Designing a minibinder for a Curtobacterium HEPN domain-containing protein

A lone tryptophan marks one end of the site on this target, a HEPN domain-containing protein from Curtobacterium. From there runs a helical surface rich in alanine and glycine, flanked by hydrophobic side chains and a few aspartates. The binder is a minibinder of 91 residues. Every structure and outcome described here is computed, and none is measured.

Target sequence: MYVESTSHADWKAAGANAVLGGIAASDAICGALLGHHHLGEDHAAARRLLDQACAPDTRPGQHFKRLTDEKTHFQYSSSRVTQEKTRTLVTALERLVSTLHDRI

Starting binder: MVTLEELRNDPDLRRRFSDILDALYERKLRRNGGEETPEFRRQVEPINRAKESLEALGEGEPPSPALRLLFRVGEAILFAASVRAALRRAR

Predicted complex (target, then binder):
Amino acid sequence: MYVESTSHADWKAAGANAVLGGIAASDAICGALLGHHHLGEDHAAARRLLDQACAPDTRPGQHFKRLTDEKTHFQYSSSRVTQEKTRTLVTALERLVSTLHDRI
Amino acid sequence: MVTLEELRNDPDLRRRFSDILDALYERKLRRNGGEETPEFRRQVEPINRAKESLEALGEGEPPSPALRLLFRVGEAILFAASVRAALRRAR
């Protein structure tokens, strides 16, 4: 009988929470700066709105894309994730949260 | 992760959001050199209104615009905390 290791499960949970956190952070930044945020599941449209909110700085949008590109992979129950990919997502989240703190 | 309805119905969640709002206030104060200037007071006014609305939410009042905005901020911060907790467990 095979079970997923607890440290792999925690890496996967960290990445999945990072993606959700990034979406919440983007919505909050857009809300603070534009008075609204993108509604729906089109992440490219959400990124374009974030780029508009932060113009001319496109780095928050780059961090958002990095997170949302991995959403399905980190949420798929049988997928395997690496520490390296997870750290990349966590760093992107940290940058978005830093932007959030700076702009609110 | 959370909705405004969940926030209304969960006193422990409202306590966690209140702590987040306090931390946001303190962060802004530190960035202002510890001084509550008139400009600082204007900058933190949305936080103060969100705290008032958070208490009123538990009493059945609708959320204010300030609370709606800062609720999304609080969500992001809670997810970041969950990430850090998961990373500590993964060690």

In the starting model, binder helix 4 lies along the site. Its L69 meets target G31 and A32, while V73 meets target L100 and I104. In the middle, binder A76 covers target A24 and A25, F79 covers target N17, L20 and G21, and V83 sits among target A14, N17, A18, V90 and L93. Binder L87 and A90 reach the tryptophan, W11. Binder helix 2 brings R27 and K28 to the target's C-terminal end. Salt bridges join binder R31, R72 and R89 to target D102, D27 and D10, respectively.

Each variant makes its replacements in the running best, initially this starting binder, and is compared with it.

With K28R+R89N, predicted binding is much weaker. Binder R28 keeps the hydrogen bond that lysine makes to the backbone of target I104. N89, shorter than arginine and uncharged, gives up the salt bridge and hardly reaches target D10. Binder R31 and I77 gain contacts with target H101, while V73 loses target I104 and S82 loses target N17. The missing salt bridge is a plausible cause, though its effect is not separated from that of K28R. Neither replacement is kept.

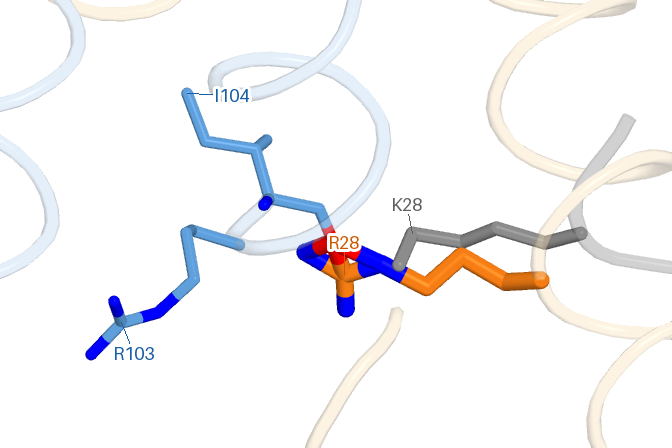
K28R near target R103 and I104, with the old side chain in gray, the new one in orange and target residues in blue. These views use one predicted model apiece and draw its polar contacts as dashes; the discussion ignores those that don't recur across predictions.

S82A+A86Q leaves the modelled interaction about as strong as before. Removing the hydroxyl at binder position 82 leaves only a marginal contact with target N17. The longer Q86 spreads over target A13 as well as A14. A small loss may offset a small gain, or both may matter little. The starting binder remains the running best.

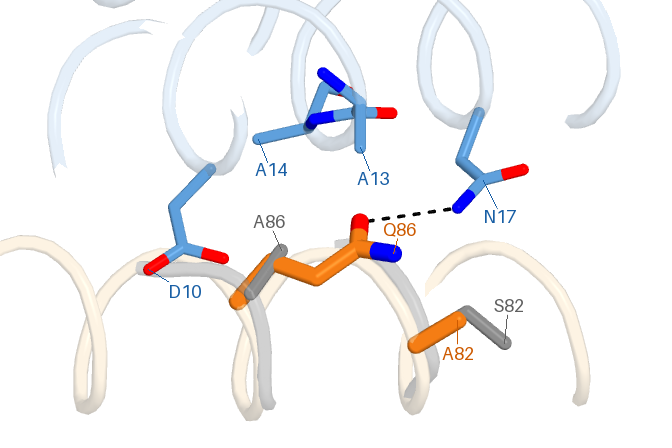
A86Q and S82A beside target D10, A13, A14 and N17.

For R72P+A90G, the modelled interaction gets far weaker. Binder P72 still lies against target D27 and A28 but cannot form a salt bridge, and G90 has no side chain to rest on target W11. The binder shifts, parting its L69 from target A32 and its S82 from target N17. Proline lacks the backbone NH needed for helical hydrogen bonding, and glycine adds flexibility, so the pair may unsettle helix 4. Both are dropped.

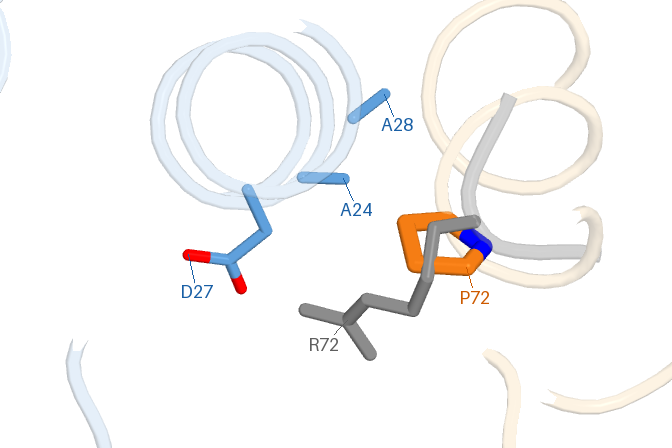
R72P with target A24, D27 and A28.

R31L+R72H makes predicted binding much weaker. The two binder arginines form salt bridges with target D102 and D27 in the running best, and neither leucine nor a mostly neutral histidine is a like substitute. The variant has no reliable placement on the target, so its new contacts cannot be read. Losing both bridges together may be costly, but this does not show that either is required. The running best stands.

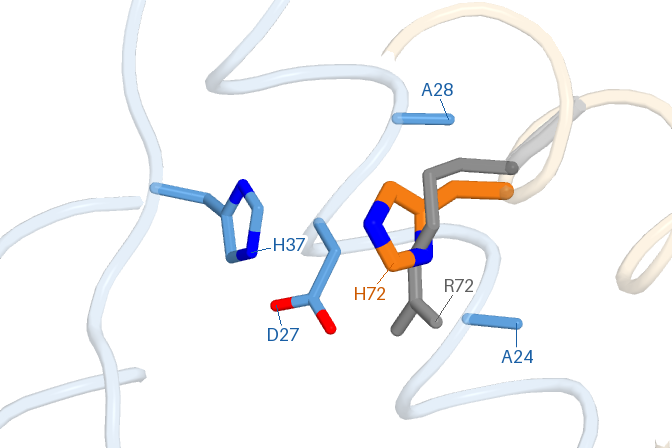
R72H near target A24, D27, A28 and H37.

The variant V73A+E75P also gives a far weaker modelled interaction. The binder adopts a different pose, in which its A73 meets target V90 instead of L100 and I104. Binder P75 has no consistent partner, whereas the glutamate lies against target A24. Shrinking a hydrophobic contact and putting proline into the helix could each disturb the original fit. The pair is discarded.

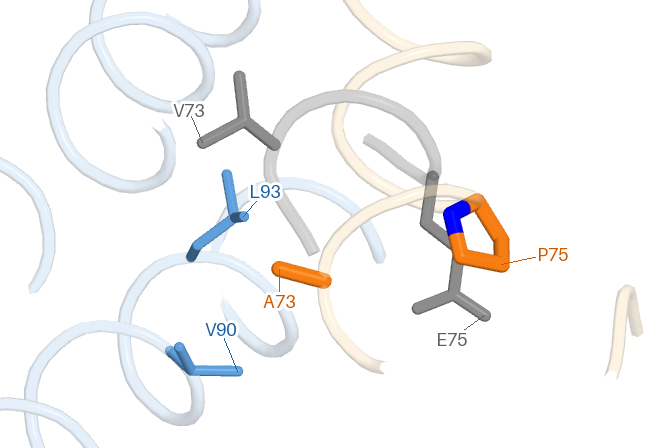
V73A and E75P with target V90 and L93, the old binder overlaid on the new pose.

Predicted binding is much weaker with R27T+A76S. In the running best, binder R27 lies against target H101, and A76 fits closely against target A24 and A25. No dependable pose emerges for the variant. Threonine has less reach than arginine, and serine would bring a hydroxyl to a nonpolar patch with little to hydrogen-bond to. Either could be responsible, and neither is kept.

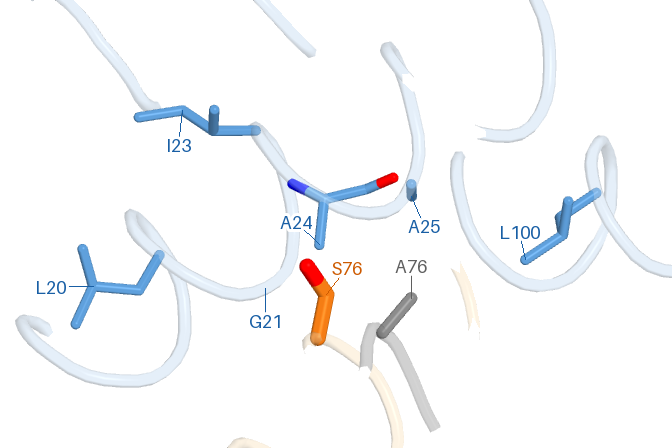
A76S among target L20, G21, I23, A24, A25 and L100, with the variant overlaid on the earlier design's pose.

Under V73I+A86Q, the modelled interaction weakens sharply. Binder I73 retains target L100 and I104 and adds A28. Binder Q86 covers target A13 and A14 and forms hydrogen bonds with the A14 backbone and with N17, while binder S82 loses N17. These mostly richer contacts do not explain the result. Because A86Q is tolerated alongside S82A, suspicion falls on the larger isoleucine, although it is not tested alone. The starting binder stays in place.

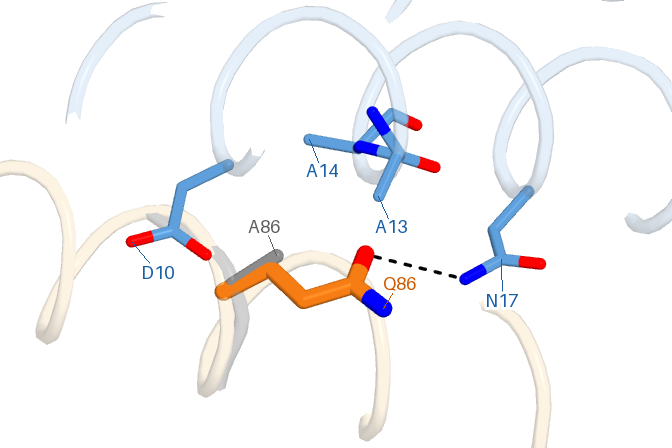
A86Q against target D10, A13, A14 and N17.

With L69F+A86Y, predicted binding is stronger. Binder F69 keeps target G31 and A32 and extends to I104. Binder Y86 covers target D10, A13 and A14, where alanine meets only A14. Small target side chains leave room for a flat ring to approach the helix, so both aromatics probably bury more surface, though their shares are unknown. This variant becomes the running best. In its model, binder R72 still touches target D27 but no longer forms the salt bridge.

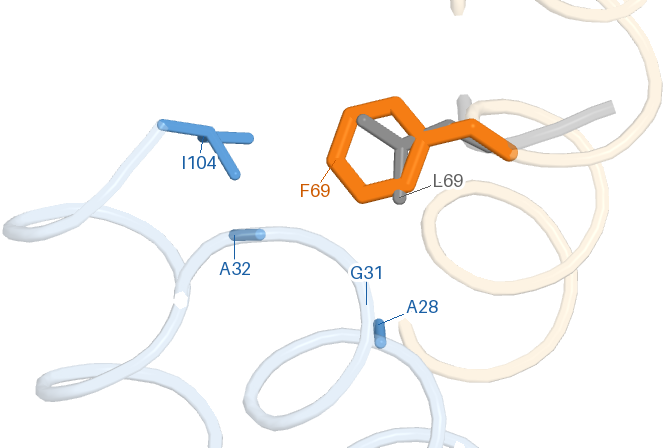
L69F beside target A28, G31, A32 and I104.

I77P+Y86E makes the modelled interaction far weaker. The variant cannot be placed with confidence. Binder I77 only grazes target H101 in the running best, but proline there would interrupt the middle of helix 4. Glutamate at binder position 86 removes the ring covering target A13 and A14 and would put a negative charge near D10. Both are plausible liabilities, and both are dropped.

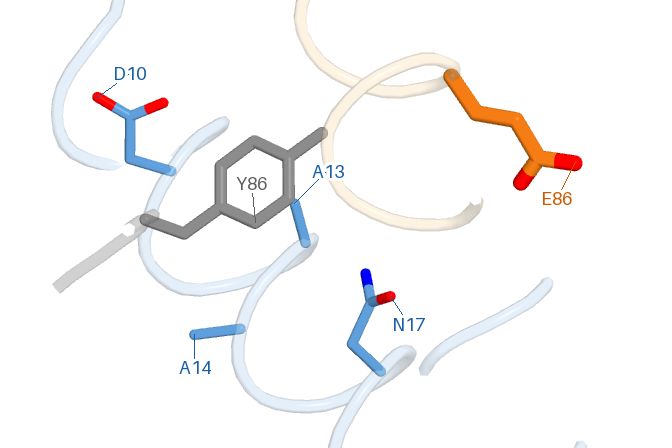
Y86E near target D10, A13, A14 and N17, with the variant overlaid on the earlier design's pose.

Predicted binding is essentially unchanged by S82N+V83M. Binder N82 adds a hydrogen bond to the existing contact with target N17. Binder M83 keeps target A14, A18, V90 and L93, trading N17 for E94. Elsewhere, binder R84 forms a salt bridge with target E94, and binder A90 reaches target D10. The hydrophobic patch seems to accept a longer, flexible side chain, but the added polar contacts bring no net benefit. The running best is unchanged.

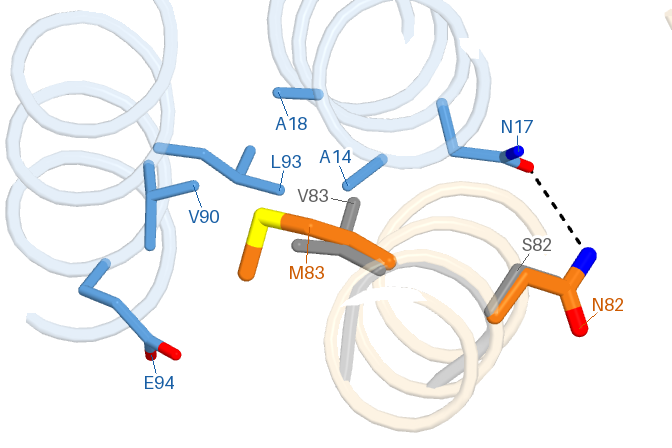
V83M and S82N with target A14, N17, A18, V90, L93 and E94.

R72E+E75S likewise holds the modelled interaction about level. Binder E72 retains contact with target D27 and A28 and adds H37, despite bringing its negative charge close to D27. The shorter S75 only brushes target A24. Evidently this background does not need a positive charge at position 72, although removing the glutamate at 75 might compensate for adding one at 72. Neither replacement is carried forward.

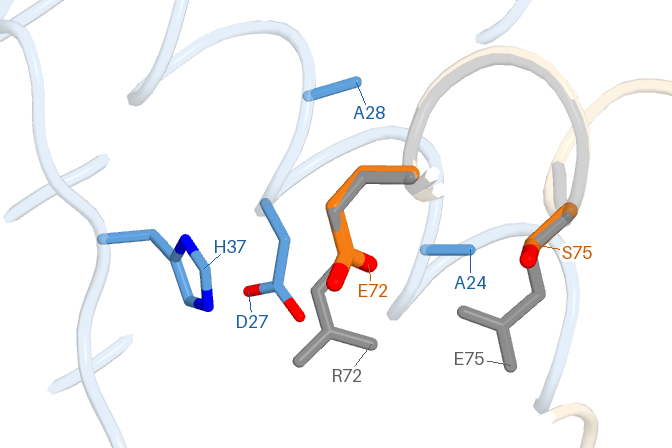
R72E and E75S near target A24, D27, A28 and H37.

The modelled interaction gets stronger with R72I+E75K. Binder I72 meets target D27 and A28, as the arginine does, while K75 has less contact with target A24 than the glutamate. Binder F69 now also reaches target A28. A compact nonpolar side chain may let this end of the helix settle more closely, and lysine may suit the neighborhood of acidic D27, though it forms no salt bridge. The two effects are not separated. Both replacements join the running best.

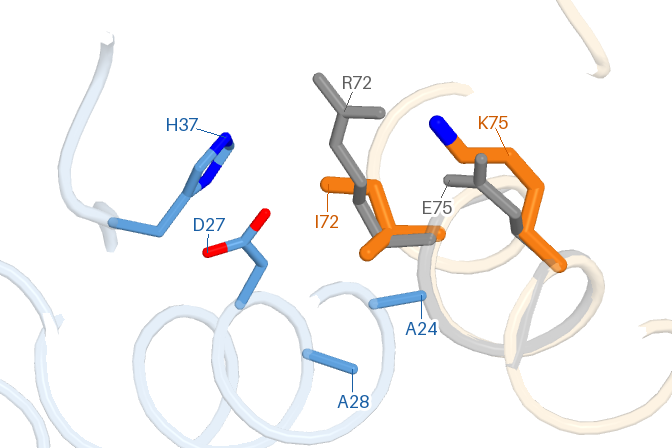
R72I and E75K near target A24, D27, A28 and H37.

E35R+F79Y produces no appreciable change in predicted binding. Binder position 35 lies in a loop and has no lasting target contact with either charge. Binder Y79 keeps target L20 and G21 but loses N17. The ring appears to do the same job over the glycine, with no evident advantage from its hydroxyl. The running best keeps E35 and F79.

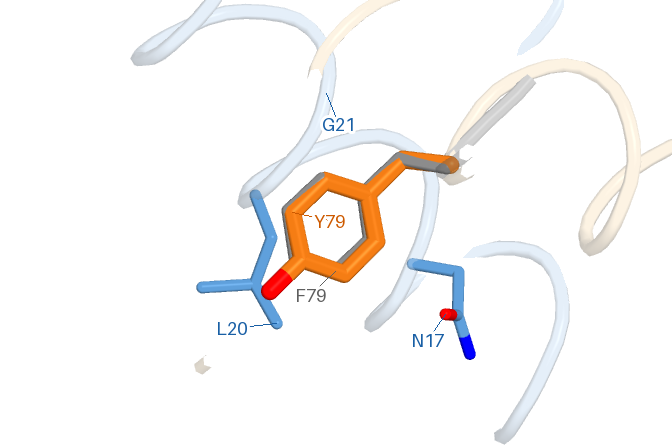
F79Y over target N17, L20 and G21.

For K28Y+L87F, predicted binding is weaker. Binder Y28 preserves the hydrogen bond to the backbone of target I104 and also lies against that residue. Binder F87 adds target T86 and R87 to the leucine's A14 and V90. Binder R31 gains a hydrogen bond to the target I104 backbone and I77 closes on target H101, but S82 loses target N17. The added bulk may disturb how the helix sits, although the contacts offer no clear explanation. The pair is not kept.

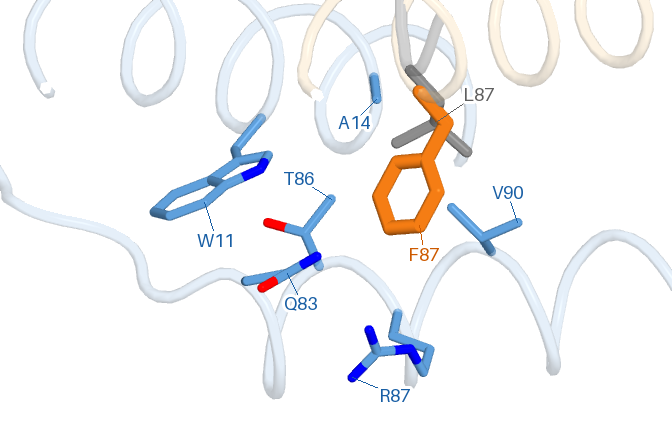
L87F among target W11, A14, Q83, T86, R87 and V90.

K75H+A90K leaves the modelled interaction much weaker. No trustworthy pose is available to inspect. In the running best, binder K75 skims target A24, and A90 sits directly against target W11. Since position 75 accommodates glutamate, serine and lysine in other designs, a long, charged lysine crowding the tryptophan is the likelier problem, though histidine is not ruled out. Both are discarded.

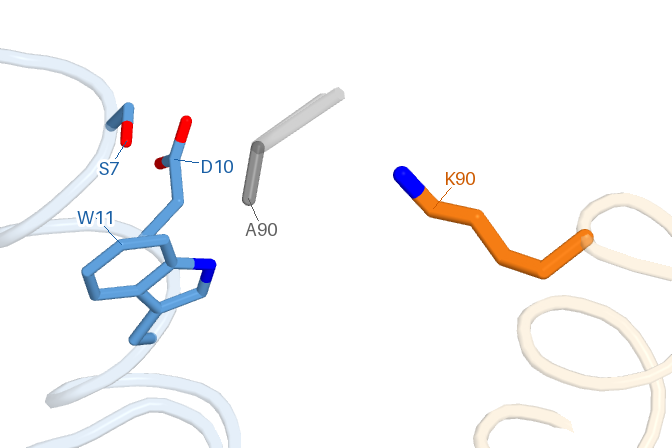
A90K near target S7, D10 and W11, with the variant overlaid on the earlier design's pose.

With E26D+A80L, predicted binding stays about the same. Binder position 26 remains without a regular target contact. Binder L80 reaches target L93 and V97, where alanine scarcely meets L93. Salt bridges appear from binder R27 to target D102 and from binder R84 to target E94, while binder S82 loses target N17. There is room for leucine, but the rearranged contacts yield no net gain, and the running best is retained.

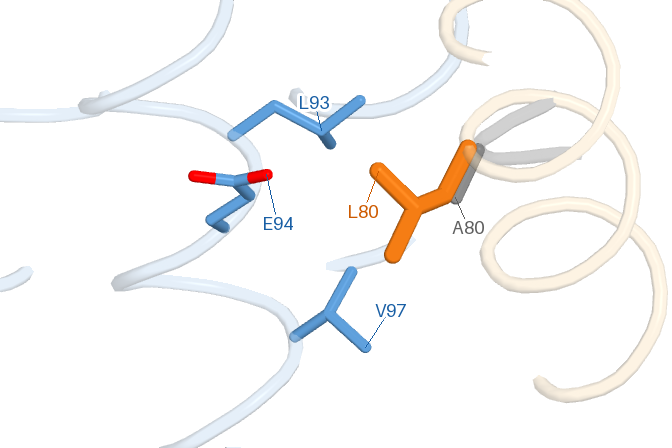
A80L beside target L93, E94 and V97.

The best design overall carries L69F+R72I+E75K+A86Y. Its predicted binding is much stronger than that of the starting binder, and its interface is modelled with confidence.

Final binder: MVTLEELRNDPDLRRRFSDILDALYERKLRRNGGEETPEFRRQVEPINRAKESLEALGEGEPPSPALRFLFIVGKAILFAASVRAYLRRAR

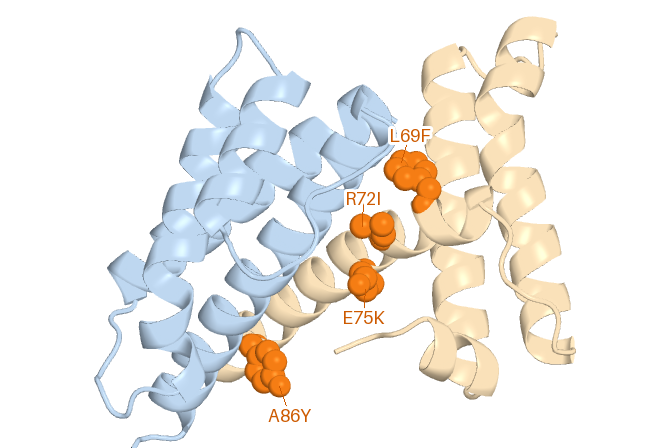
The final complex, with the target in pale blue, the binder in pale orange and side chains that differ from the start as orange spheres.

For this target, the predictions favor an unbroken helix that matches large side chains to small target residues. That means aromatic rings at binder position 69 over target A28, G31 and A32, at 79 over target L20 and G21, and at 86 over target A13 and A14. Between them, the favored binder has compact hydrophobic residues: I72 at target D27 and A28, V73 at target L100, V83 at target A18, V90 and L93, and L87 at target A14 and V90. Alanine suits binder position 76, facing target A24 and A25, and position 90, facing target W11.

At the edges, the predictions favor keeping binder R89 paired with target D10, R27 against target H101, and K28 hydrogen-bonded to the backbone of target I104. Lysine at binder position 75 is favored together with I72, and a salt bridge to target D27 is not needed. The models argue against proline or glycine in helix 4, an acidic residue at 86, resizing V73, and extra bulk at 28, 87 or 90, though each warning comes from paired replacements. Additional hydrogen bonds and salt bridges do not by themselves guarantee stronger predicted binding.